# Side-chain substitutions in a minibinder against an archaeal DUF1697 protein

The surface covered by the binder, on a DUF1697 domain-containing protein from Archaea, comprised several strands, a helix and adjoining loops. The strands mixed aliphatic and aromatic side chains with polar and charged ones, while the helix presented a largely nonpolar face.

Target sequence: MDRGVAFIRGIGMFGRNNYRKEEILECLDQIKSFRIVGMYGNDNVIFEKEGMHYASAGKAIEDALERKFGKKFYVTTRSISTIKAIAEKFGNQML

Starting design, a minibinder of 94 residues: SEEAVRRLEEEAAALFRRELGNDDVDVGVILGNEDGPIPVVLVDVRDADPAISDATIRRIALRVLRLVKAAEPDGDSYVASVDYGGRRVDAAIS

In silico complex, binder last:
């Protein structure tokens, strides 16, 4: 299983009380081949996926949120392995 | 705290918006504790000017990482990943 991070844009400003963490988690739990590992506030998610591309994970989150709340959201995703590779590349370029 | 994370997100977004002259910037910050092993900043710049260089984006990203490090000084590494105009620029500091 691959881990990723997702950023749900715009959800945490002025809308915190309108988009409760519990409602978002319930919504995302319904996405197949997708599991929430952790959530920071109501707009940053660590997830695991099985066979789904990270762009597809972002789209799945967007679609689930739109179905639940009737509003279009935008989601950015990155794999955890990519984040770690970036840290290694720039943190130790002499090796 | 969620309040500290939100302030960092807004401060980073304001920096990108000011430097790029582009209001369509969103920033997410995940501090590296339980489920995020290193602090991560995710940036999305929509309607990006294609003439903006990767070097310019990287310079701004590094300034943002220094802001995050000042707020969370115990990290081993700090990573930024910026999407702009169909391109991606990555940066990190230790």
């Amino acid at each position: 299983m691959d881990r990723g991070v997702a950023f749900i844009r715009g959800i945490g400003m002025f809308g915190r009380n309108n988009y409760r963490k519990e409602e978002i988690l319930e919504c995302l739990d319904q996405i197949k081949s997708f599991r929430i590992v952790g959530m920071y506030g109501n707009d940053n998610v660590i997830f695991e996926k099985e066979g789904m591309h990270y762009a597809s994970a972002g789209k799945a989150i967007e679609d689930a949120l739109e179905r639940k709340f009737g509003k279009k959201f935008y989601v950015t995703t990155r794999s955890i392995s990519t984040i770690k590779a970036i840290a290694e590349k720039f943190g130790n370029q002499m090796l | 705290s969620e309040e500290a994370v939100r302030r960092l997100e807004e401060e980073a977004a304001a920096l990108f918006r000011r430097e790029l002259g582009n209001d369509d910037v969103d920033v997410g910050v995940i501090l590296g504790n339980e489920d995020g092993p290193i602090p991560v900043v995710l940036v999305d710049v929509r309607d990006a000017d294609p003439a903006i260089s990767d070097a310019t984006i990287r310079r701004i990203a590094l300034r943002v990482l220094r802001l995050v490090k000042a707020a969370e000084p115990d990290g081993d590494s700090y990573v930024a990943s910026v999407d702009y105009g169909g391109r991606r620029v990555d940066a990190a500091i230790s």

All structures and binding outcomes here were computed, with no affinity measurements to support them. Each design made one substitution in the working design, the best variant up to that point, and was compared with it.

## R to S at position 88

Substituting R to S at position 88 left the predicted stability of the complex about the same, and the starting design was kept. Binder R88, on strand 4, had held a positive charge near target R78, which serine only grazed. Any relief of repulsion may have been offset by the loss of the salt bridge between binder D83 and target R78.

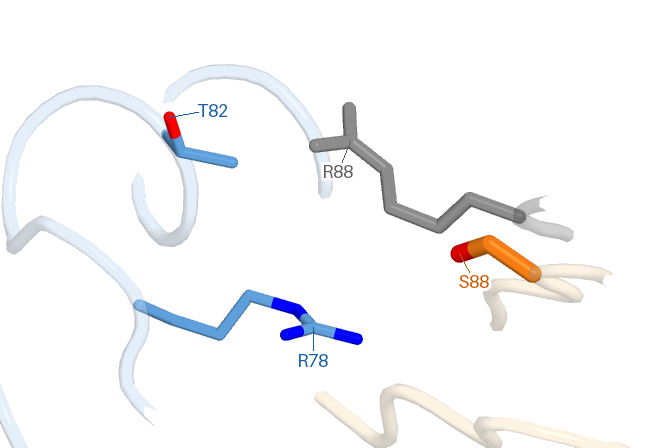
R (gray) to S (orange) at position 88, with target R78 and T82 in blue. In every panel, a dashed line is a polar contact in that particular model; some don't hold up in repeat predictions, and the text doesn't count them.

## V to R at position 5

The substitution V to R at position 5 was predicted to stabilize the complex and was carried forward. On binder helix 1, valine had made no consistent target contact, whereas arginine lay against target Y40. Binder I30 also gained contact with target I46. The added packing apparently outweighed both the new charge near target R16 and the loss of binder D83's salt bridge to target R78.

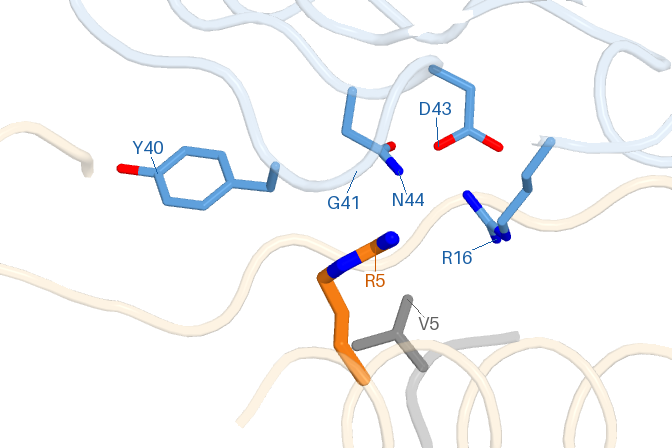
V to R at position 5, with target R16, Y40, G41, D43 and N44.

## A to Y at position 92

With A to Y at position 92, the complex was predicted to be less stable, so alanine stayed. This strand 4 residue had rested against target I86 and F90. Tyrosine instead met target A87, F90 and G91, while binder L42 lost target F7 and binder D90 lost target F90. The ring was probably too bulky to preserve the fit.

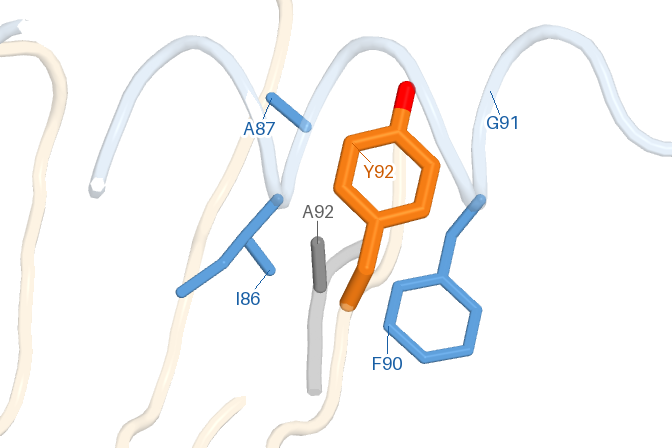
A to Y at position 92, with target I86, A87, F90 and G91.

## V to Q at position 29

Changing V to Q at position 29 was predicted to destabilize the complex and was not kept. Valine, on strand 1, had only brushed target N44, and glutamine formed a backbone hydrogen bond to it. Binder R6 gained a salt bridge to target D43, and binder S94 reached target G91. The losses evidently mattered more: hydrogen bonds from binder E9 and N33 to target N44 and Y40, respectively, and binder I38's contact with target I83.

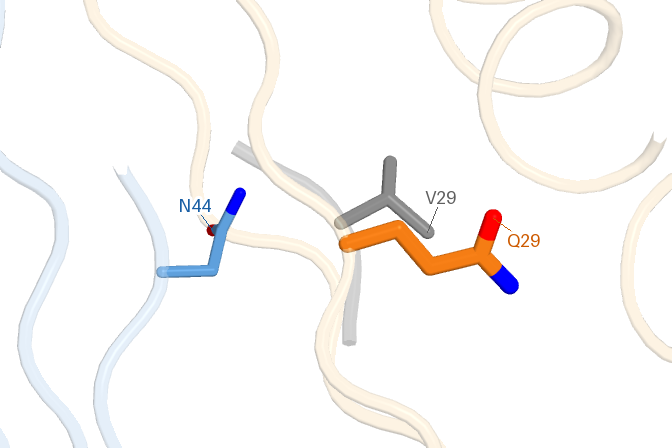
V to Q at position 29, beside target N44.

## D to S at position 90

A large destabilization was predicted for D to S at position 90, and aspartate was retained. Both side chains lay on strand 4 against target I86 and F90, so the contacts did not explain the difference.

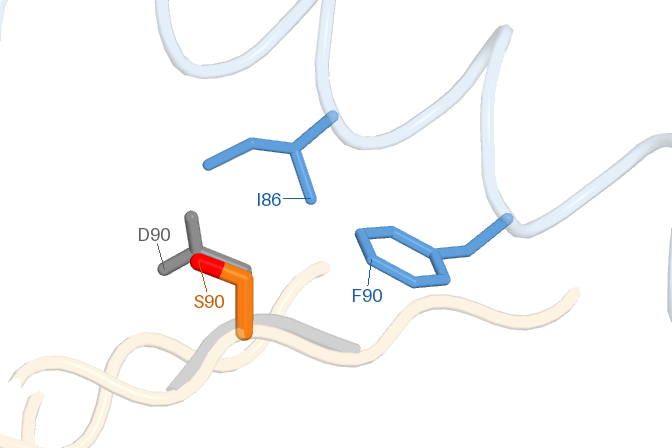
D to S at position 90, with target I86 and F90.

## N to G at position 33

The design with N to G at position 33 was predicted to form an about equally stable complex and was not adopted. Binder N33, in a loop, had touched target Y40 and hydrogen-bonded to it, while glycine made no lasting target contact. That interaction therefore appeared dispensable.

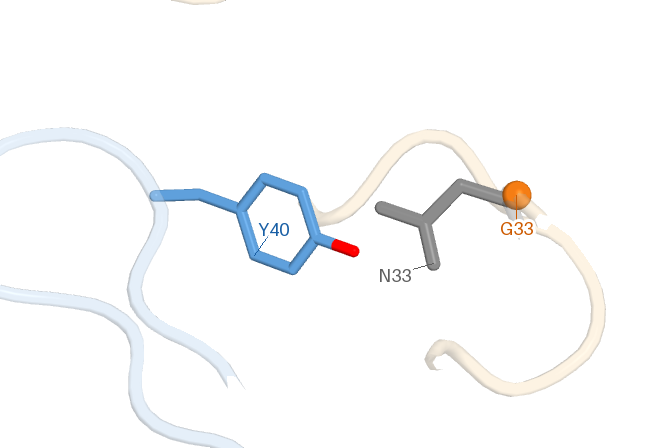
N to G at position 33, beside target Y40.

## V to I at position 79

Substituting V to I at position 79 was predicted to destabilize the complex strongly, and valine remained. Both residues reached from strand 3 to target I83, I86 and A87. Elsewhere, binder D90 lost target F90, and binder R6 was no longer near target R16. The fit against the target helix may have been too close to admit another methylene group.

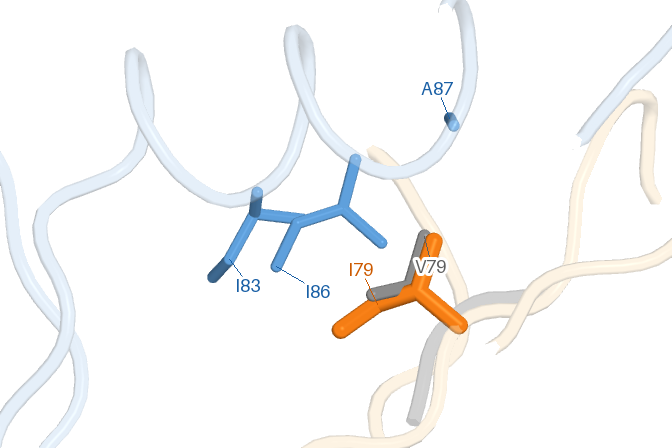
V to I at position 79, with target I83, I86 and A87.

## V to R at position 40

Predicted stability fell with V to R at position 40, which was set aside. Arginine kept this strand 2 position in contact with target I83, while binder D35 gained contact with target I46 and binder D44 a hydrogen bond to target T76. The cost of placing a charge among nonpolar side chains probably exceeded these gains.

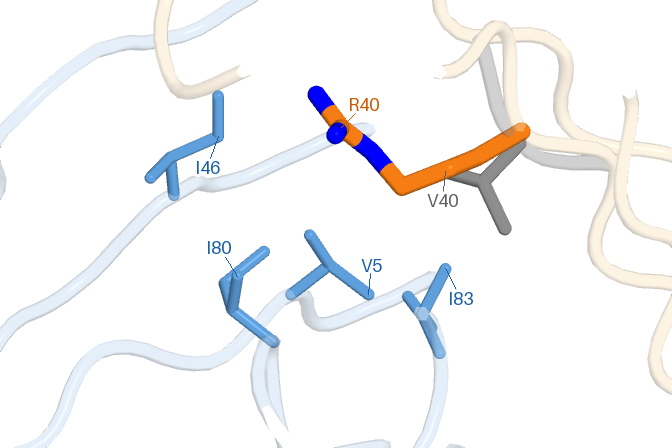
V to R at position 40, with target V5, I46, I80 and I83.

## E to D at position 9

The substitution E to D at position 9 was predicted to destabilize the complex and was dropped. From helix 1, glutamate had hydrogen-bonded to target N44 despite the nearby negative charge of target D43. Aspartate made no persistent target contact, presumably because it was too short. A new hydrogen bond from binder D26 to the backbone of target G10 did not appear to compensate.

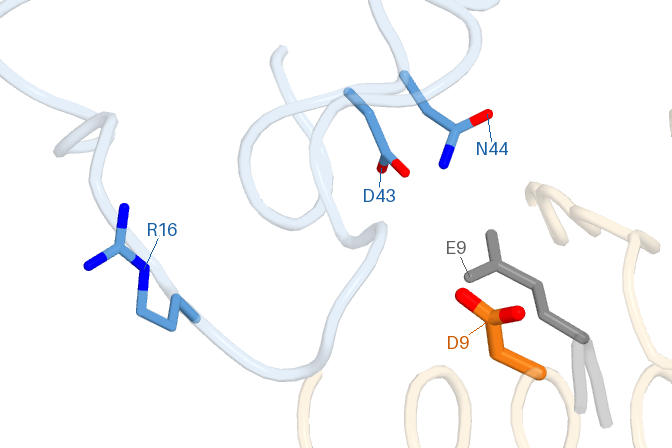
E to D at position 9, with target R16, D43 and N44.

## D to E at position 90

A less stable complex was predicted for D to E at position 90, so the working design stood. Glutamate touched target I86 but no longer F90. Binder D83 regained its salt bridge with target R78, and binder N33 lost its hydrogen bond to target Y40. The penalty was smaller than with serine, suggesting that both charge and length mattered.

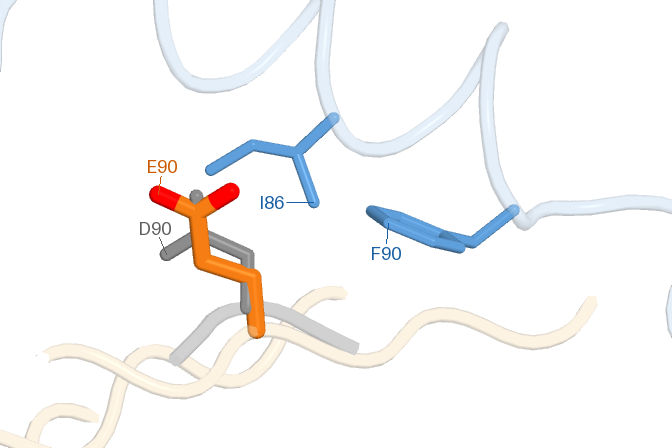
D to E at position 90, with target I86 and F90.

## D to I at position 35

Changing D to I at position 35 had little effect on predicted stability and was not carried forward. This loop residue exchanged a backbone hydrogen bond to target R3 for nonpolar contact with target I80. Binder E34 took up hydrogen bonds to target R3 and Y40, while binder N33 lost its bond to that tyrosine and binder I38 left target I83. Gains and losses seemed to cancel.

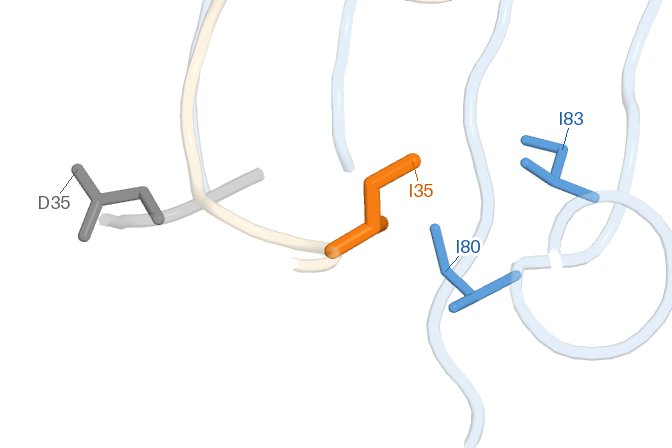
D to I at position 35, with the old binder laid onto the new pose beside target I80 and I83.

## L to F at position 62

The prediction for L to F at position 62 was essentially neutral, and leucine stayed. Neither residue, on binder helix 2, engaged the target consistently, which probably explained the tolerance, although binder D90 lost contact with target F90.

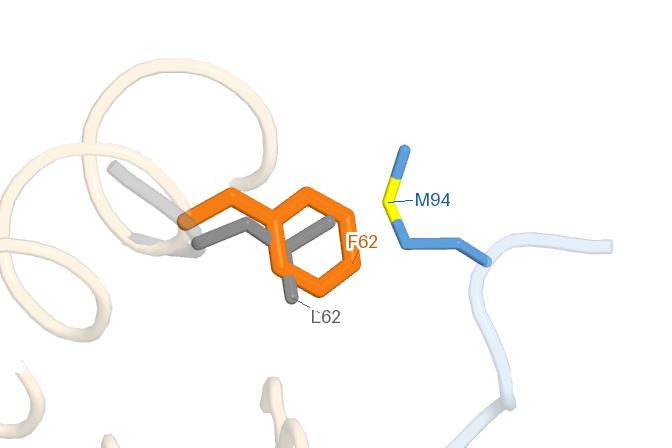
L to F at position 62, with target M94.

## G to T at position 28

Substituting G to T at position 28 was predicted to destabilize the complex severely, and glycine was kept. It had sat on strand 1, just within reach of target F7 and N44. The threonine design could not be placed reliably on the target, so its contacts were unknown. A branched side chain may have had no room there.

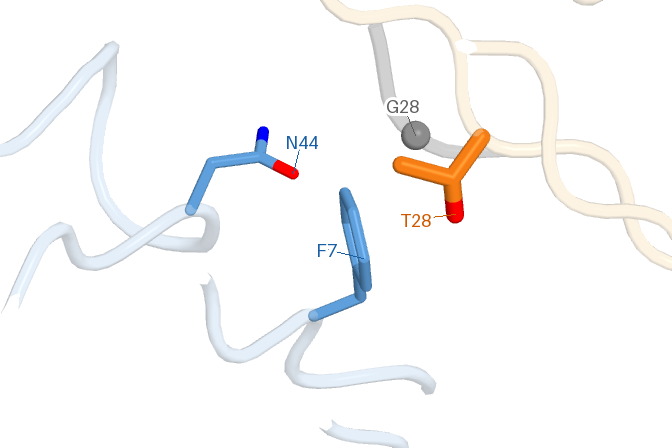
G to T at position 28, with target F7 and N44.

## D to V at position 90

Predicted stability dropped sharply with D to V at position 90, and the design was discarded. Aspartate had contacted target I86 and F90, but no dependable arrangement of the complex emerged with valine. Together with serine and glutamate, this suggested a preference for a short acidic side chain, despite the nonpolar neighbors.

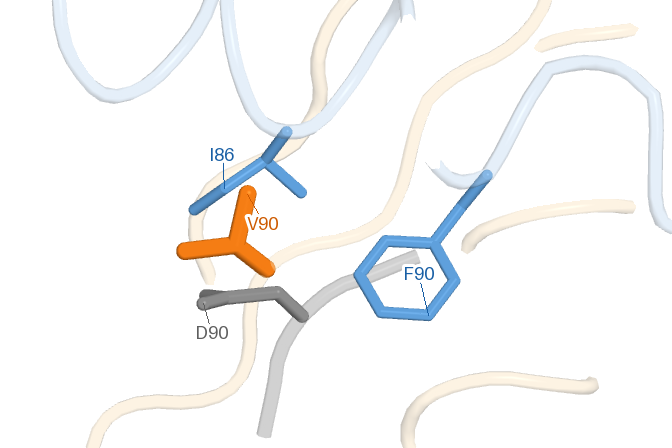
D to V at position 90, with target I86 and F90.

## V to L at position 27

With V to L at position 27, the complex was predicted to be about as stable as before, and valine was retained. Either residue on strand 1 only skimmed target F7. Added contacts brought no evident benefit: binder D24 formed a salt bridge with target R9, binder D26 leaned on the same arginine, and binder L42 met target V5.

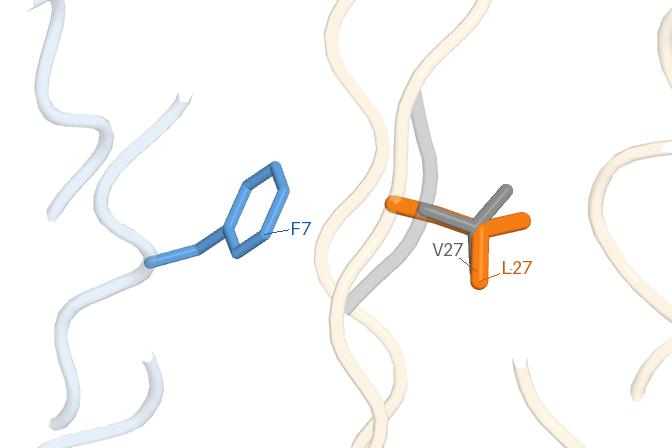
V to L at position 27, beside target F7.

## I to Y at position 30

The substitution I to Y at position 30 was predicted to destabilize the complex greatly and was not kept. From strand 1, isoleucine had nestled among target V5, Y40, N44 and I46, of which tyrosine retained only V5. Binder R6 gained polar interactions with target N42 and D43, but binder N33, I38 and L42 lost interactions with target Y40, I83 and F7, respectively. The larger ring probably disturbed the surrounding interface.

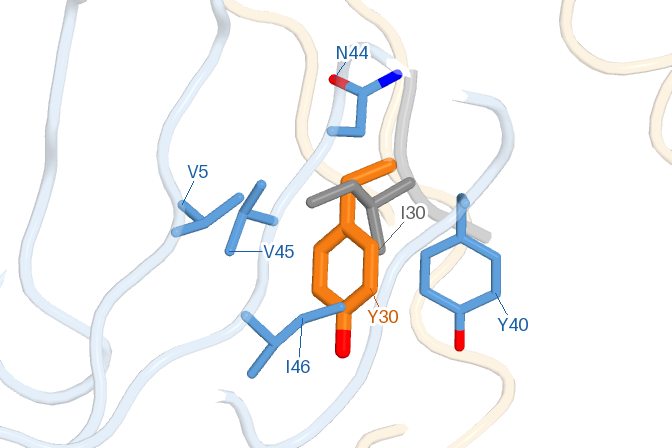
I to Y at position 30, with target V5, Y40, N44, V45 and I46.

## E to Y at position 2

Destabilization was predicted for E to Y at position 2, so glutamate remained. On helix 1, it had hydrogen-bonded to the backbone of target G41, whereas tyrosine merely rested against that residue. Binder N33 also lost its hydrogen bond to target Y40. Ring contact seemed a poor replacement for the polar interaction.

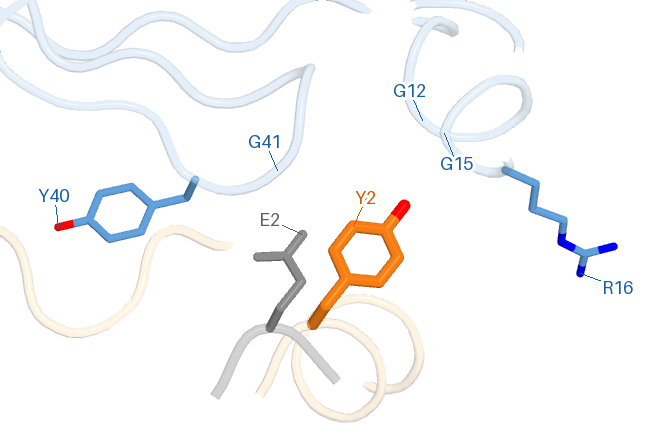
E to Y at position 2, with target G12, G15, R16, Y40 and G41.

## G to L at position 36

Changing G to L at position 36 was predicted to stabilize the complex, and this became the working design. The loop glycine had scarcely reached target I46, while leucine settled against target I46 and I80. Binder I38 gained contact with target K84, although binder D90 lost target F90. Covering more nonpolar surface was the likely benefit.

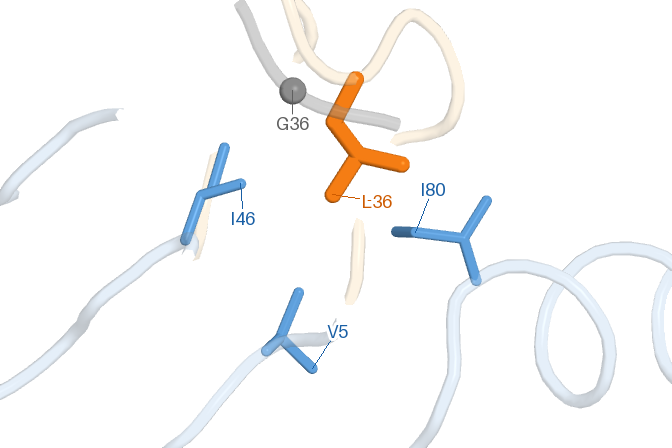
G to L at position 36, with target V5, I46 and I80.

## The resulting design

The best design of the series combined V to R at position 5 with G to L at position 36. Its modelled interface was confidently placed, and its complex was predicted to be far more stable than that of the starting design.

Final sequence: SEEARRRLEEEAAALFRRELGNDDVDVGVILGNEDLPIPVVLVDVRDADPAISDATIRRIALRVLRLVKAAEPDGDSYVASVDYGGRRVDAAIS

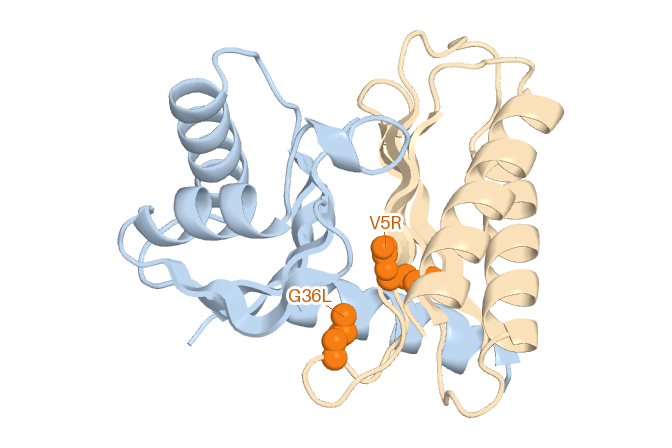
The whole final complex, with the target pale blue, the binder pale orange and the substituted binder side chains R5 and L36 as orange spheres.

## What this target wants from a binder

The predictions favored aliphatic side chains of closely matched size: binder I30 against target V5, Y40, N44 and I46, binder L36 against target I46 and I80, binder V40 against target I83, and binder V79 against target I83, I86 and A87. Small residues were preferred at binder positions 28 and 92.

Around this nonpolar region, they favored binder R5 against target Y40, glutamates at binder positions 2 and 9 facing target G41 and N44, and aspartate at binder position 90 beside target I86. The final model also paired binder D26 and D44 with target R9, binder S81 with target R78, and binder L42 with target F7, although these positions were never varied.

The substitutions tried at binder positions 27, 33, 35, 62 and 88 made little predicted difference. The changes to avoid, according to the predictions, were added bulk at 28, 30, 79 or 92, arginine at 40, glutamine at 29, tyrosine at 2, a shorter acid at 9, and serine, glutamate or valine at 90.